Substitutions in a nanobody directed at an HPt domain-containing protein

The starting design was a 121-residue nanobody (VHH), modelled against a largely helical face of an HPt domain-containing protein from Desulfovibrionaceae. All structures and binding effects described here were computed rather than measured, and however plausible, they remain predictions.

Target sequence: MEKNMDFIDGSERFDLQSALDRFSGDHELLEEAISIFKEEAVKHLEGIQANMDQNELKIISEKAHTLKGECGAVGAVKAQAISLTVEKSANGGDFVEVQKLFPLLEKEILLAIKLLPEVRKQLNS

Starting nanobody sequence: QVQLVESGGGLVQAGGSLRLSCAASGFTFSIRILWWYRQAPGKEREWVAAIERDGSDTWYADSVKGRFTISRDNAKNTVYLQMNSLKPEDTAVYYCNVTTLSRRVYLLEYWGQGTQVTVSA

A model of the two together, with the target as the first chain:
Amino acid sequence: MEKNMDFIDGSERFDLQSALDRFSGDHELLEEAISIFKEEAVKHLEGIQANMDQNELKIISEKAHTLKGECGAVGAVKAQAISLTVEKSANGGDFVEVQKLFPLLEKEILLAIKLLPEVRKQLNS
Amino acid sequence: QVQLVESGGGLVQAGGSLRLSCAASGFTFSIRILWWYRQAPGKEREWVAAIERDGSDTWYADSVKGRFTISRDNAKNTVYLQMNSLKPEDTAVYYCNVTTLSRRVYLLEYWGQGTQVTVSA
């Protein structure tokens, strides 16, 4: 594979090879994990949004923690990093920072949902 | 609801260029990213390029990187795909897509009708 990295701003957005390695090279397991990720990530992202209106920072932190793990499992490393920052900001009581981060998290989750299936196909071509 | 209309397809010789347009109407501020896909006969639909609403980020599939350029004109609610150095392998129906997240834990997708691009050897 000649080019499977998608750095746009000098940081890695996806690391699907590392995700595949964690599944012992099992493409079917990775494909299933990506399918599950699409459903679960949307659910947790929407949960974060709903709890921002009520300033429920503890719930936001819990959902960001779960989303971080889900992103890591499928190699959505930029979304994972933002989820960690949302988790830490919510734990620190920084509602303004959570509000600033949410659009970035939403964007990275949408990118992961749409592009991870395409990147996975390229791992074996 | 959002409606998407592609235009600009046609027949072109290999090495030539085409510019596709995707005009959006019914647009809401919830639209973050516009996507181009294509589907050749007998093949799965595949992603081609994407652009963020403010134009700050663009993404390309490896097969088109360096040959295709995506851009947008927010005043016209239109996204363009400039296709240069076209190859017969680029022959496909090209679709634009908008995908957004729903409060009901639901992906909402809007597709255009498609525009045919045919690249002759």
């Amino acid at each position: 594979m000649e080019k499977n990295m998608d750095f746009i701003d000098g940081s890695e957005r996806f690391d699907l090879q590392s995700a595949l390695d964690r599944f012992s090279g099992d493409h079917e397991l990775l494909e299933e994990a990506i399918s599950i990720f699409k459903e679960e990530a949307v659910k947790h992202l929407e949960g974060i949004q709903a709890n921002m209106d009520q300033n429920e920072l503890k719930i936001i932190s819990e959902k960001a923690h779960t989303l971080k793990g889900e992103c890591g499992a499928v190699g959505a490393v930029k979304a994972q990093a933002i989820s960690l920052t949302v988790e830490k900001s919510a734990n620190g009581g920084d509602f303004v920072e959570v509000q600033k981060l949410f659009p970035l998290l939403e964007k990275e989750i949408l990118l992961a949902i749409k592009l991870l299936p395409e990147v996975r196909k390229q791992l074996n071509s | 609801q959002v409606q998407l209309v592609e235009s600009g397809g046609g027949l072109v010789q290999a090495g030539g260029s085409l510019r596709l347009s995707c005009a959006a109407s019914g647009f809401t501020f919830s639209i973050r990213i516009l996507w181009w896909y294509r589907q050749a006969p007998g093949k799965e639909r595949e992603w081609v390029a994407a652009i963020e609403r403010d134009g700050s980020d663009t993404w390309y599939a490896d097969s088109v990187k360096g040959r295709f350029t995506i851009s947008r004109d927010n005043a016209k609610n239109t996204v363009y795909l400039q296709m240069n150095s076209l190859k017969p392998e680029d022959t496909a129906v090209y679709y634009c897509n908008v995908t957004t997240l729903s409060r009901r834990v639901y992906l909402l997708e809007y597709w255009g009708q498609g525009t045919q691009v045919t690249v002759s050897a």

Residues are numbered sequentially along each chain, not by an antibody scheme. The binder's Ile33, Trp35, Trp47 and Trp59 covered a hydrophobic patch around target Leu111 and Leu115. In CDR1, Arg32 engaged target Pro103 and Glu106, while Glu52 and Asp57 of CDR2 paired with target Lys107. Binder Tyr37, Asn97, Thr99 and Glu109 surrounded target Lys114, and the tip of CDR3 reached target Val42, Leu45 and Glu46. This served as the first working design.

1. With aspartate 57 changed to leucine, leucine 101 to glutamate and valine 105 to threonine, the predicted complex appeared far less stable than that of the working design. Leu57 could not keep the salt bridge to target Lys107. Glu101 brought a charge to a partly hydrophobic site beside target Glu106 and lost contact with target Val42 and Leu45, while Thr105 left target Val42, Lys43 and Glu46. Any of these losses could have contributed, and none of the substitutions was kept.

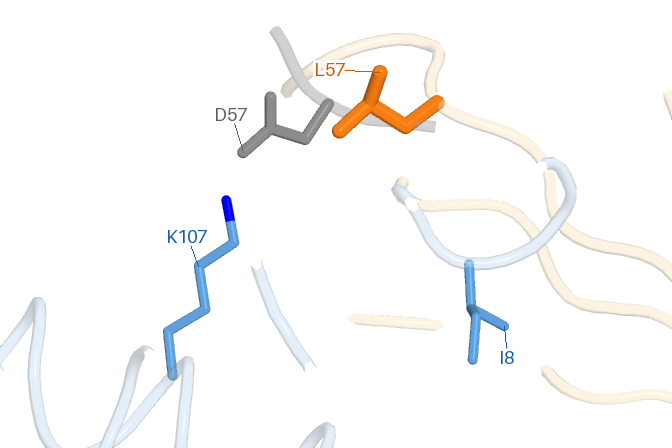
Aspartate 57 to leucine near target Ile8 and Lys107, with the old side chain in gray, the new in orange and target residues in blue. Throughout, dashed lines are the polar contacts of just the one model drawn; some don't hold up in repeat predictions, and the text doesn't count them.

2. Carrying aspartate 57 to glutamate and leucine 101 to methionine, the binder formed a stronger predicted interaction than the working design. Glu57, one methylene longer, paired with target Arg13 as well as Lys107. Met101 kept target Leu45 and exchanged Val42 and Glu106 for Leu110. Longer reach with similar chemistry may have helped at either site, and both substitutions entered the working design.

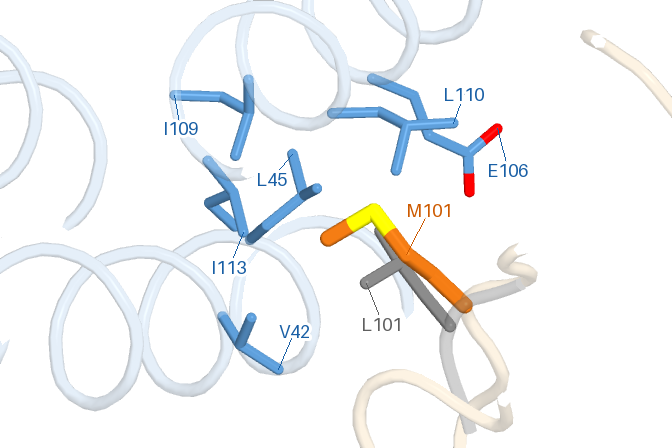
Leucine 101 to methionine among target Val42, Leu45, Glu106 and Leu110.

3. The next design combined threonine 99 to aspartate with valine 105 to glycine, and was predicted to bind about as strongly as the working design. Asp99 turned a hydrogen bond with target Lys114 into a salt bridge but lost target Leu110. Val105 had by now only grazed target Glu46, so glycine sacrificed little contact. Gains and losses apparently balanced, and the working design stood.

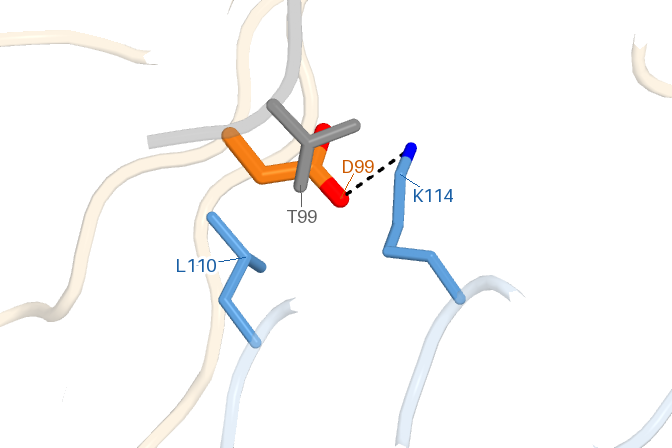
Threonine 99 to aspartate beside target Leu110 and Lys114.

4. The variant with tryptophan 59 to tyrosine and serine 102 to arginine was a weaker binder in the prediction and was set aside. Tyr59 still rested against target Leu111, and Arg102 found no lasting partner where serine had brushed target Glu46. Elsewhere, binder Arg103 and Tyr106 lost their packing with target Gln49 and Val42. These modest changes did not clearly explain the decline.

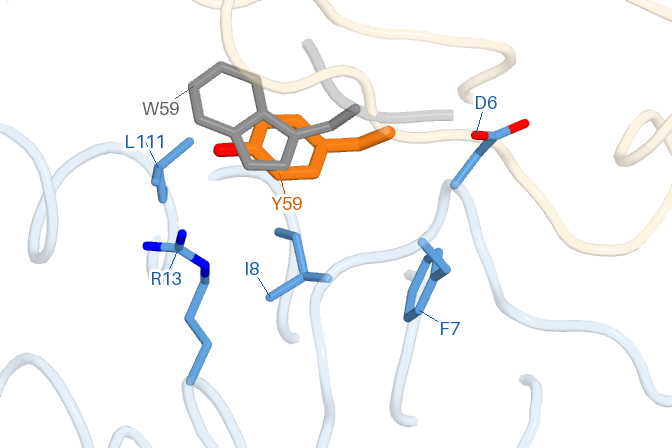
Tryptophan 59 to tyrosine near target Phe7, Ile8, Arg13 and Leu111.

5. With tryptophan 59 changed to methionine, threonine 99 to glutamine and serine 102 to asparagine, the modelled complex appeared much less stable than the working one. Met59 reached both target Leu111 and Leu115, but Gln99 lost target Leu110 and the hydrogen bond to Lys114, and Asn102 only skimmed target Gln49. The binder moved, detaching its Leu107 from target Lys38 and Val42. The design was discarded.

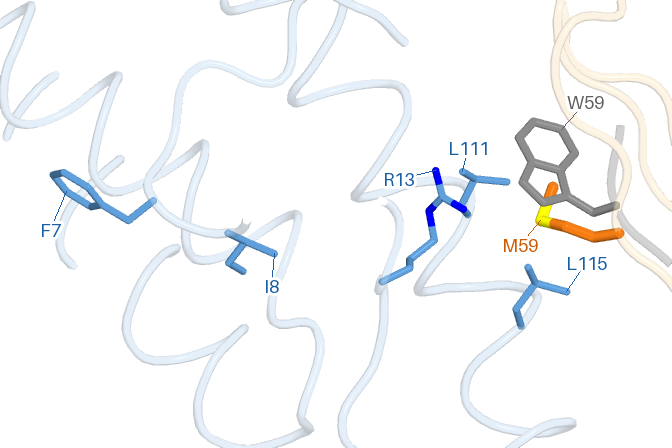
Tryptophan 59 to methionine near target Ile8, Leu111 and Leu115.

6. Bearing tryptophan 35 to glutamate and tryptophan 59 to phenylalanine, the binder made a weaker computed interaction than the working design and did not replace it. Glu35 gained a salt bridge to target Lys114 but gave up the indole's packing across Leu111, Lys114 and Leu115. The binder resettled, with Phe59 meeting target Ile8 and Leu115 in addition to Leu111. The new charge pair probably could not compensate for the lost aromatic surface.

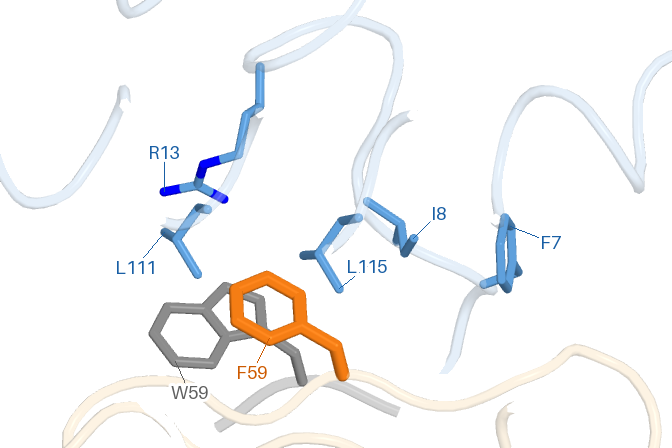
Tryptophan 59 to phenylalanine near target Ile8, Leu111 and Leu115.

7. Threonine 99 to glutamine, arginine 103 to serine and tyrosine 106 to methionine gave a design predicted to bind far more weakly than the working design. Gln99 again failed to hydrogen-bond with target Lys114. Ser103 lost arginine's contact with target Gln49 and salt bridge to Asp53, while Met106 retained little of tyrosine's hold on target Val42 and Glu46. With CDR3 loosened at several points and the binder displaced, nothing was carried forward.

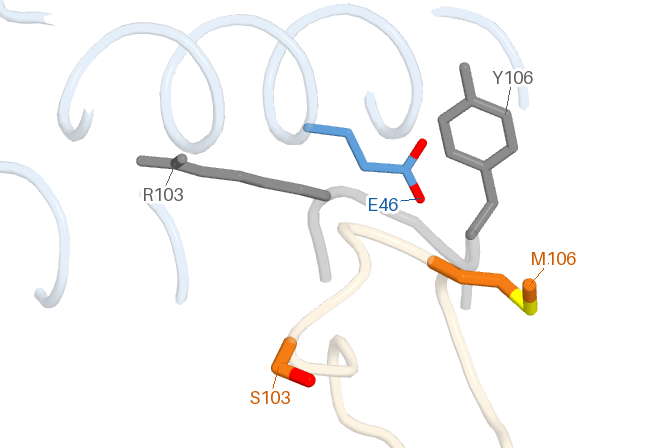
Tyrosine 106 to methionine and arginine 103 to serine near target Glu46, with the old binder laid onto the new pose.

8. As a variant of the working design, arginine 32 to glutamate with tyrosine 106 to phenylalanine was expected to be a weaker binder. Arg32 had hydrogen-bonded to the backbone of target Pro103, paired with Glu106 and lain against Lys107. Glu32 did none of this, plausibly because it could not donate that bond and shared the charge of Glu106. Phe106 kept only marginal contact with target Val42 and lost Glu46. Neither was retained.

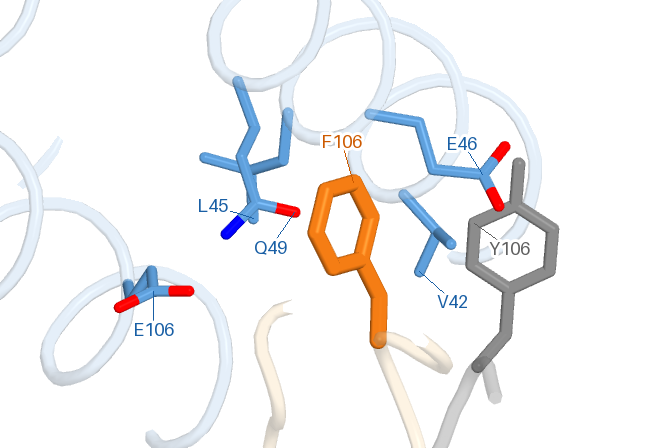
Tyrosine 106 to phenylalanine near target Val42, Leu45 and Glu46, with the old binder laid onto the new pose.

9. With isoleucine 33 changed to threonine and glutamate 57 back to aspartate, the complex appeared far less stable in the model than the working one. The smaller, more polar Thr33 scarcely reached target Leu111. In the altered binding position, Asp57 held target Arg13 but not Lys107, suggesting again that aspartate was too short to span both. The working design remained unchanged.

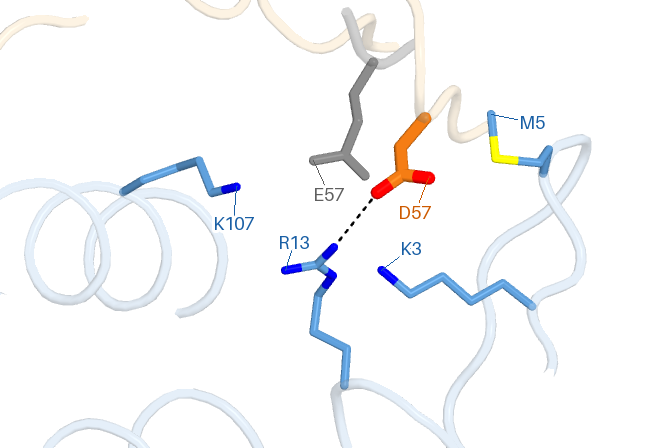
Glutamate 57 to aspartate near target Arg13 and Lys107.

10. Carrying arginine 32 to glutamine and isoleucine 33 to proline, the binder formed a much weaker predicted interaction than the working design. Gln32 lost arginine's contacts with target Pro103, Glu106 and Lys107, and Pro33 no longer met target Leu111. Proline may also have distorted the CDR1 backbone. Both substitutions were dropped.

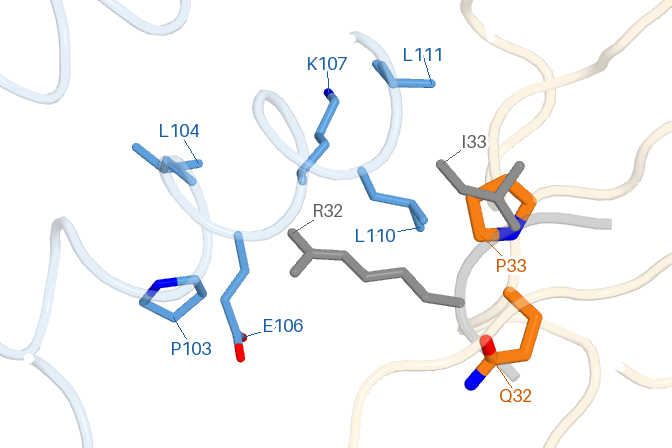
Arginine 32 to glutamine and isoleucine 33 to proline facing target Pro103, Glu106, Lys107 and Leu111.

11. A design joining threonine 99 to aspartate, arginine 103 to glycine and valine 105 to glycine was predicted to bind more strongly than the working design. Asp99 paired with target Lys114, and the binder settled so that the backbones of Ser102, Gly103 and Gly105 hydrogen-bonded to target Glu46. Only Gly103 distinguished this from design 3, so it made the difference in this background, perhaps by letting the loop curl around the carboxylate. Although binder Arg32 lost its bond to target Pro103, all three substitutions were adopted.

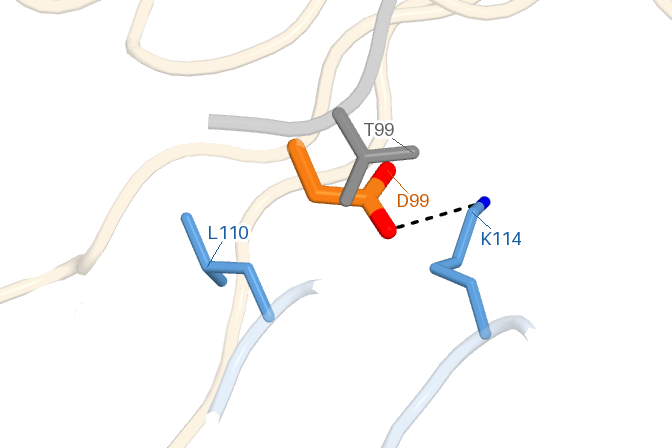
Threonine 99 to aspartate, drawn with target Leu110 and Lys114.

12. The variant with tryptophan 35 to methionine, glutamate 57 to tryptophan and glycine 103 to histidine was a far weaker predicted binder than the new working design. Met35 lost target Leu111. Trp57 lay against target Arg13 and Leu115, removing a nearby like charge from target Glu108 but forfeiting the salt bridges to Arg13 and Lys107. His103 lost the backbone bond to target Glu46, and the binder was repositioned. The design was not kept.

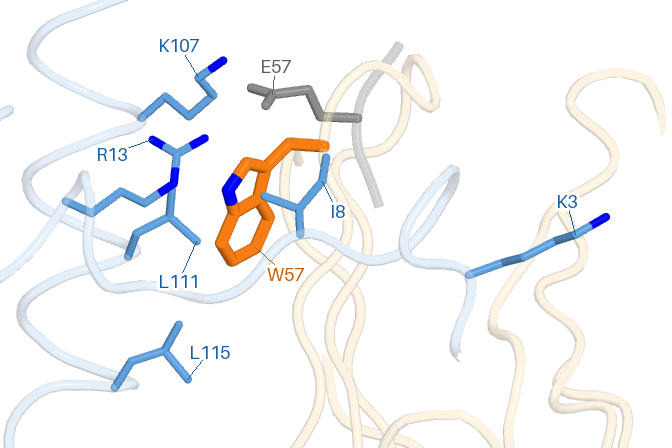
Glutamate 57 to tryptophan near target Arg13, Lys107 and Leu115.

13. With serine 56 changed to glycine and arginine 104 to histidine, the computed complex appeared about as stable as the working one, which was retained. Position 56 stayed clear of the target with either residue. His104 preserved the hydrogen bond to target Glu46, which came from the binder's backbone and so presumably depended little on the side chain.

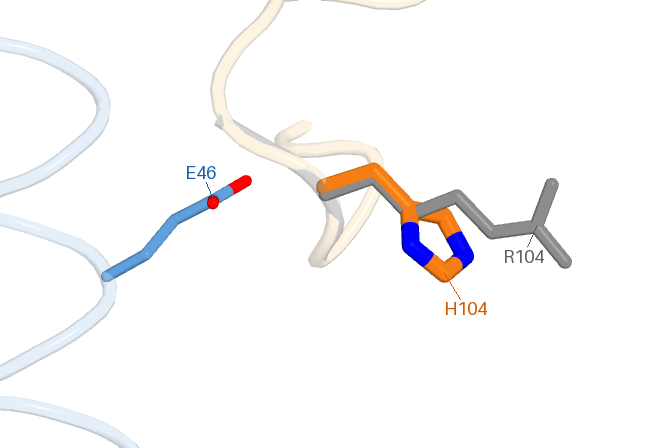
Arginine 104 to histidine beside target Glu46.

14. Given glutamate 52 to tyrosine and arginine 53 to lysine, the binder's modelled interaction was stronger than that of the working design. Tyr52 gave up a salt bridge to target Lys107 but still lay against it, as an aromatic ring can along a lysine's aliphatic stem. Lys53 lightly touched target Pro103, where arginine had made no lasting contact. The contacts did not account well for the gain, and both substitutions were carried forward.

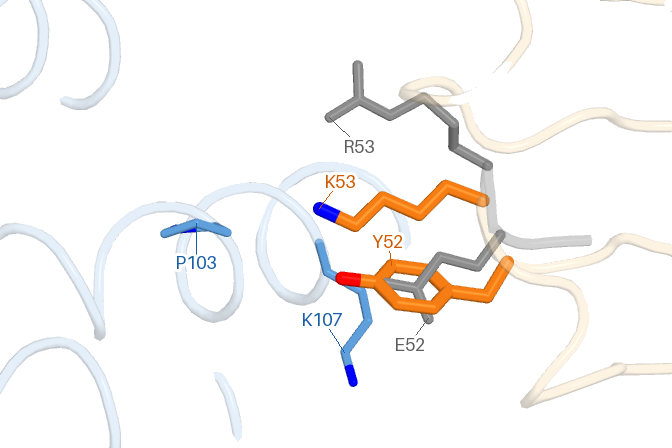
Glutamate 52 to tyrosine and arginine 53 to lysine near target Pro103 and Lys107.

15. Tryptophan 35 to tyrosine with methionine 101 to valine yielded a binder expected to bind more weakly than the working design. Trp35 had spanned target Leu110, Leu111, Lys114 and Leu115, whereas Tyr35 kept only Lys114. Val101 met target Glu46 but no longer Leu45. Both side chains were probably too small to cover the leucines, and neither was adopted.

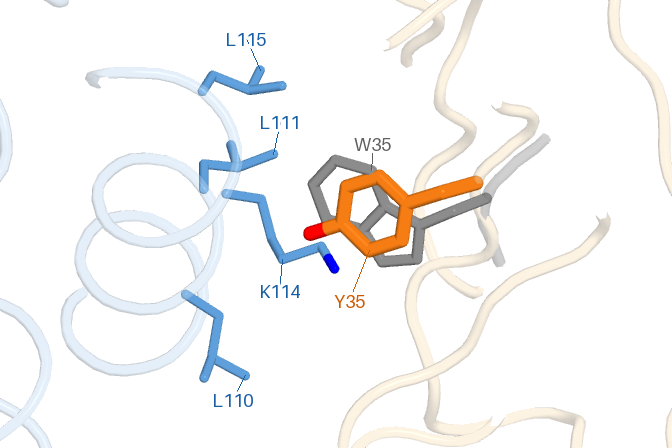
Tryptophan 35 to tyrosine facing target Leu110, Leu111, Lys114 and Leu115.

16. The variant with tyrosine 52 to aspartate and methionine 101 to leucine was predicted to be about as effective as the working design, which stayed in place. Asp52 kept the contact with target Lys107 and restored a salt bridge to it. Leu101 held target Leu45 and Glu46 and added Glu106, with which binder Arg32 paired again. Both positions seemed to admit alternatives, although opposing effects could have cancelled.

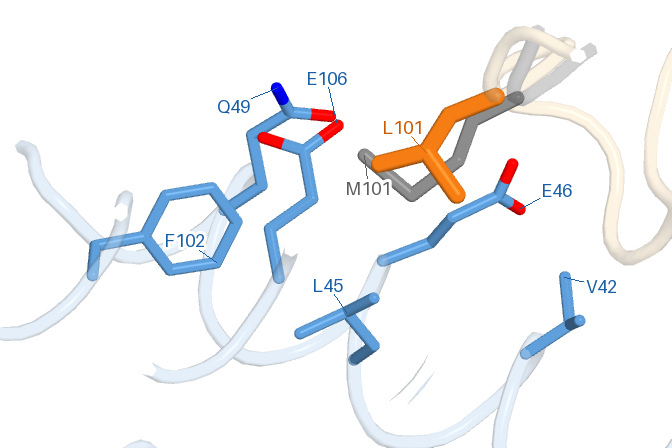
Methionine 101 to leucine among target Leu45, Glu46 and Glu106.

The best design overall was design 14, which differed from the start by Tyr52, Lys53, Glu57, Asp99, Met101, Gly103 and Gly105. It was predicted to bind far more strongly than the starting nanobody, with a confidently modelled interface.

Final nanobody sequence: QVQLVESGGGLVQAGGSLRLSCAASGFTFSIRILWWYRQAPGKEREWVAAIYKDGSETWYADSVKGRFTISRDNAKNTVYLQMNSLKPEDTAVYYCNVDTMSGRGYLLEYWGQGTQVTVSA

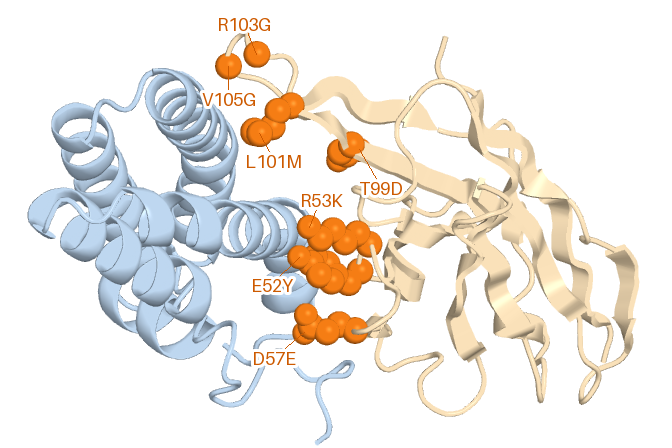
The whole final complex, with the target in pale blue, the binder in pale orange and side chains differing from the start as orange spheres.

Because substitutions came in groups, most preferences were inferred from recurring patterns. The predictions favored broad hydrophobic cover of target Leu110, Leu111 and Leu115, with tryptophans at binder positions 35 and 59, alongside the untested Trp47, and isoleucine at 33. For the target's basic residues, they favored glutamate at 57 near Lys107 and Arg13, tyrosine or aspartate at 52 against Lys107, and aspartate or threonine at 99 against Lys114. In CDR3, they favored methionine or leucine at 101 to reach target Leu45, and glycines at 103 and 105 in a loop offering its backbone to target Glu46. Positions 56 and 104 appeared tolerant. The predictions weighed against designs that replaced Trp35, Trp59 or Ile33, removed the acid at 57, or placed glutamine at 99, valine or glutamate at 101, serine or histidine at 103, or glutamate or glutamine at 32.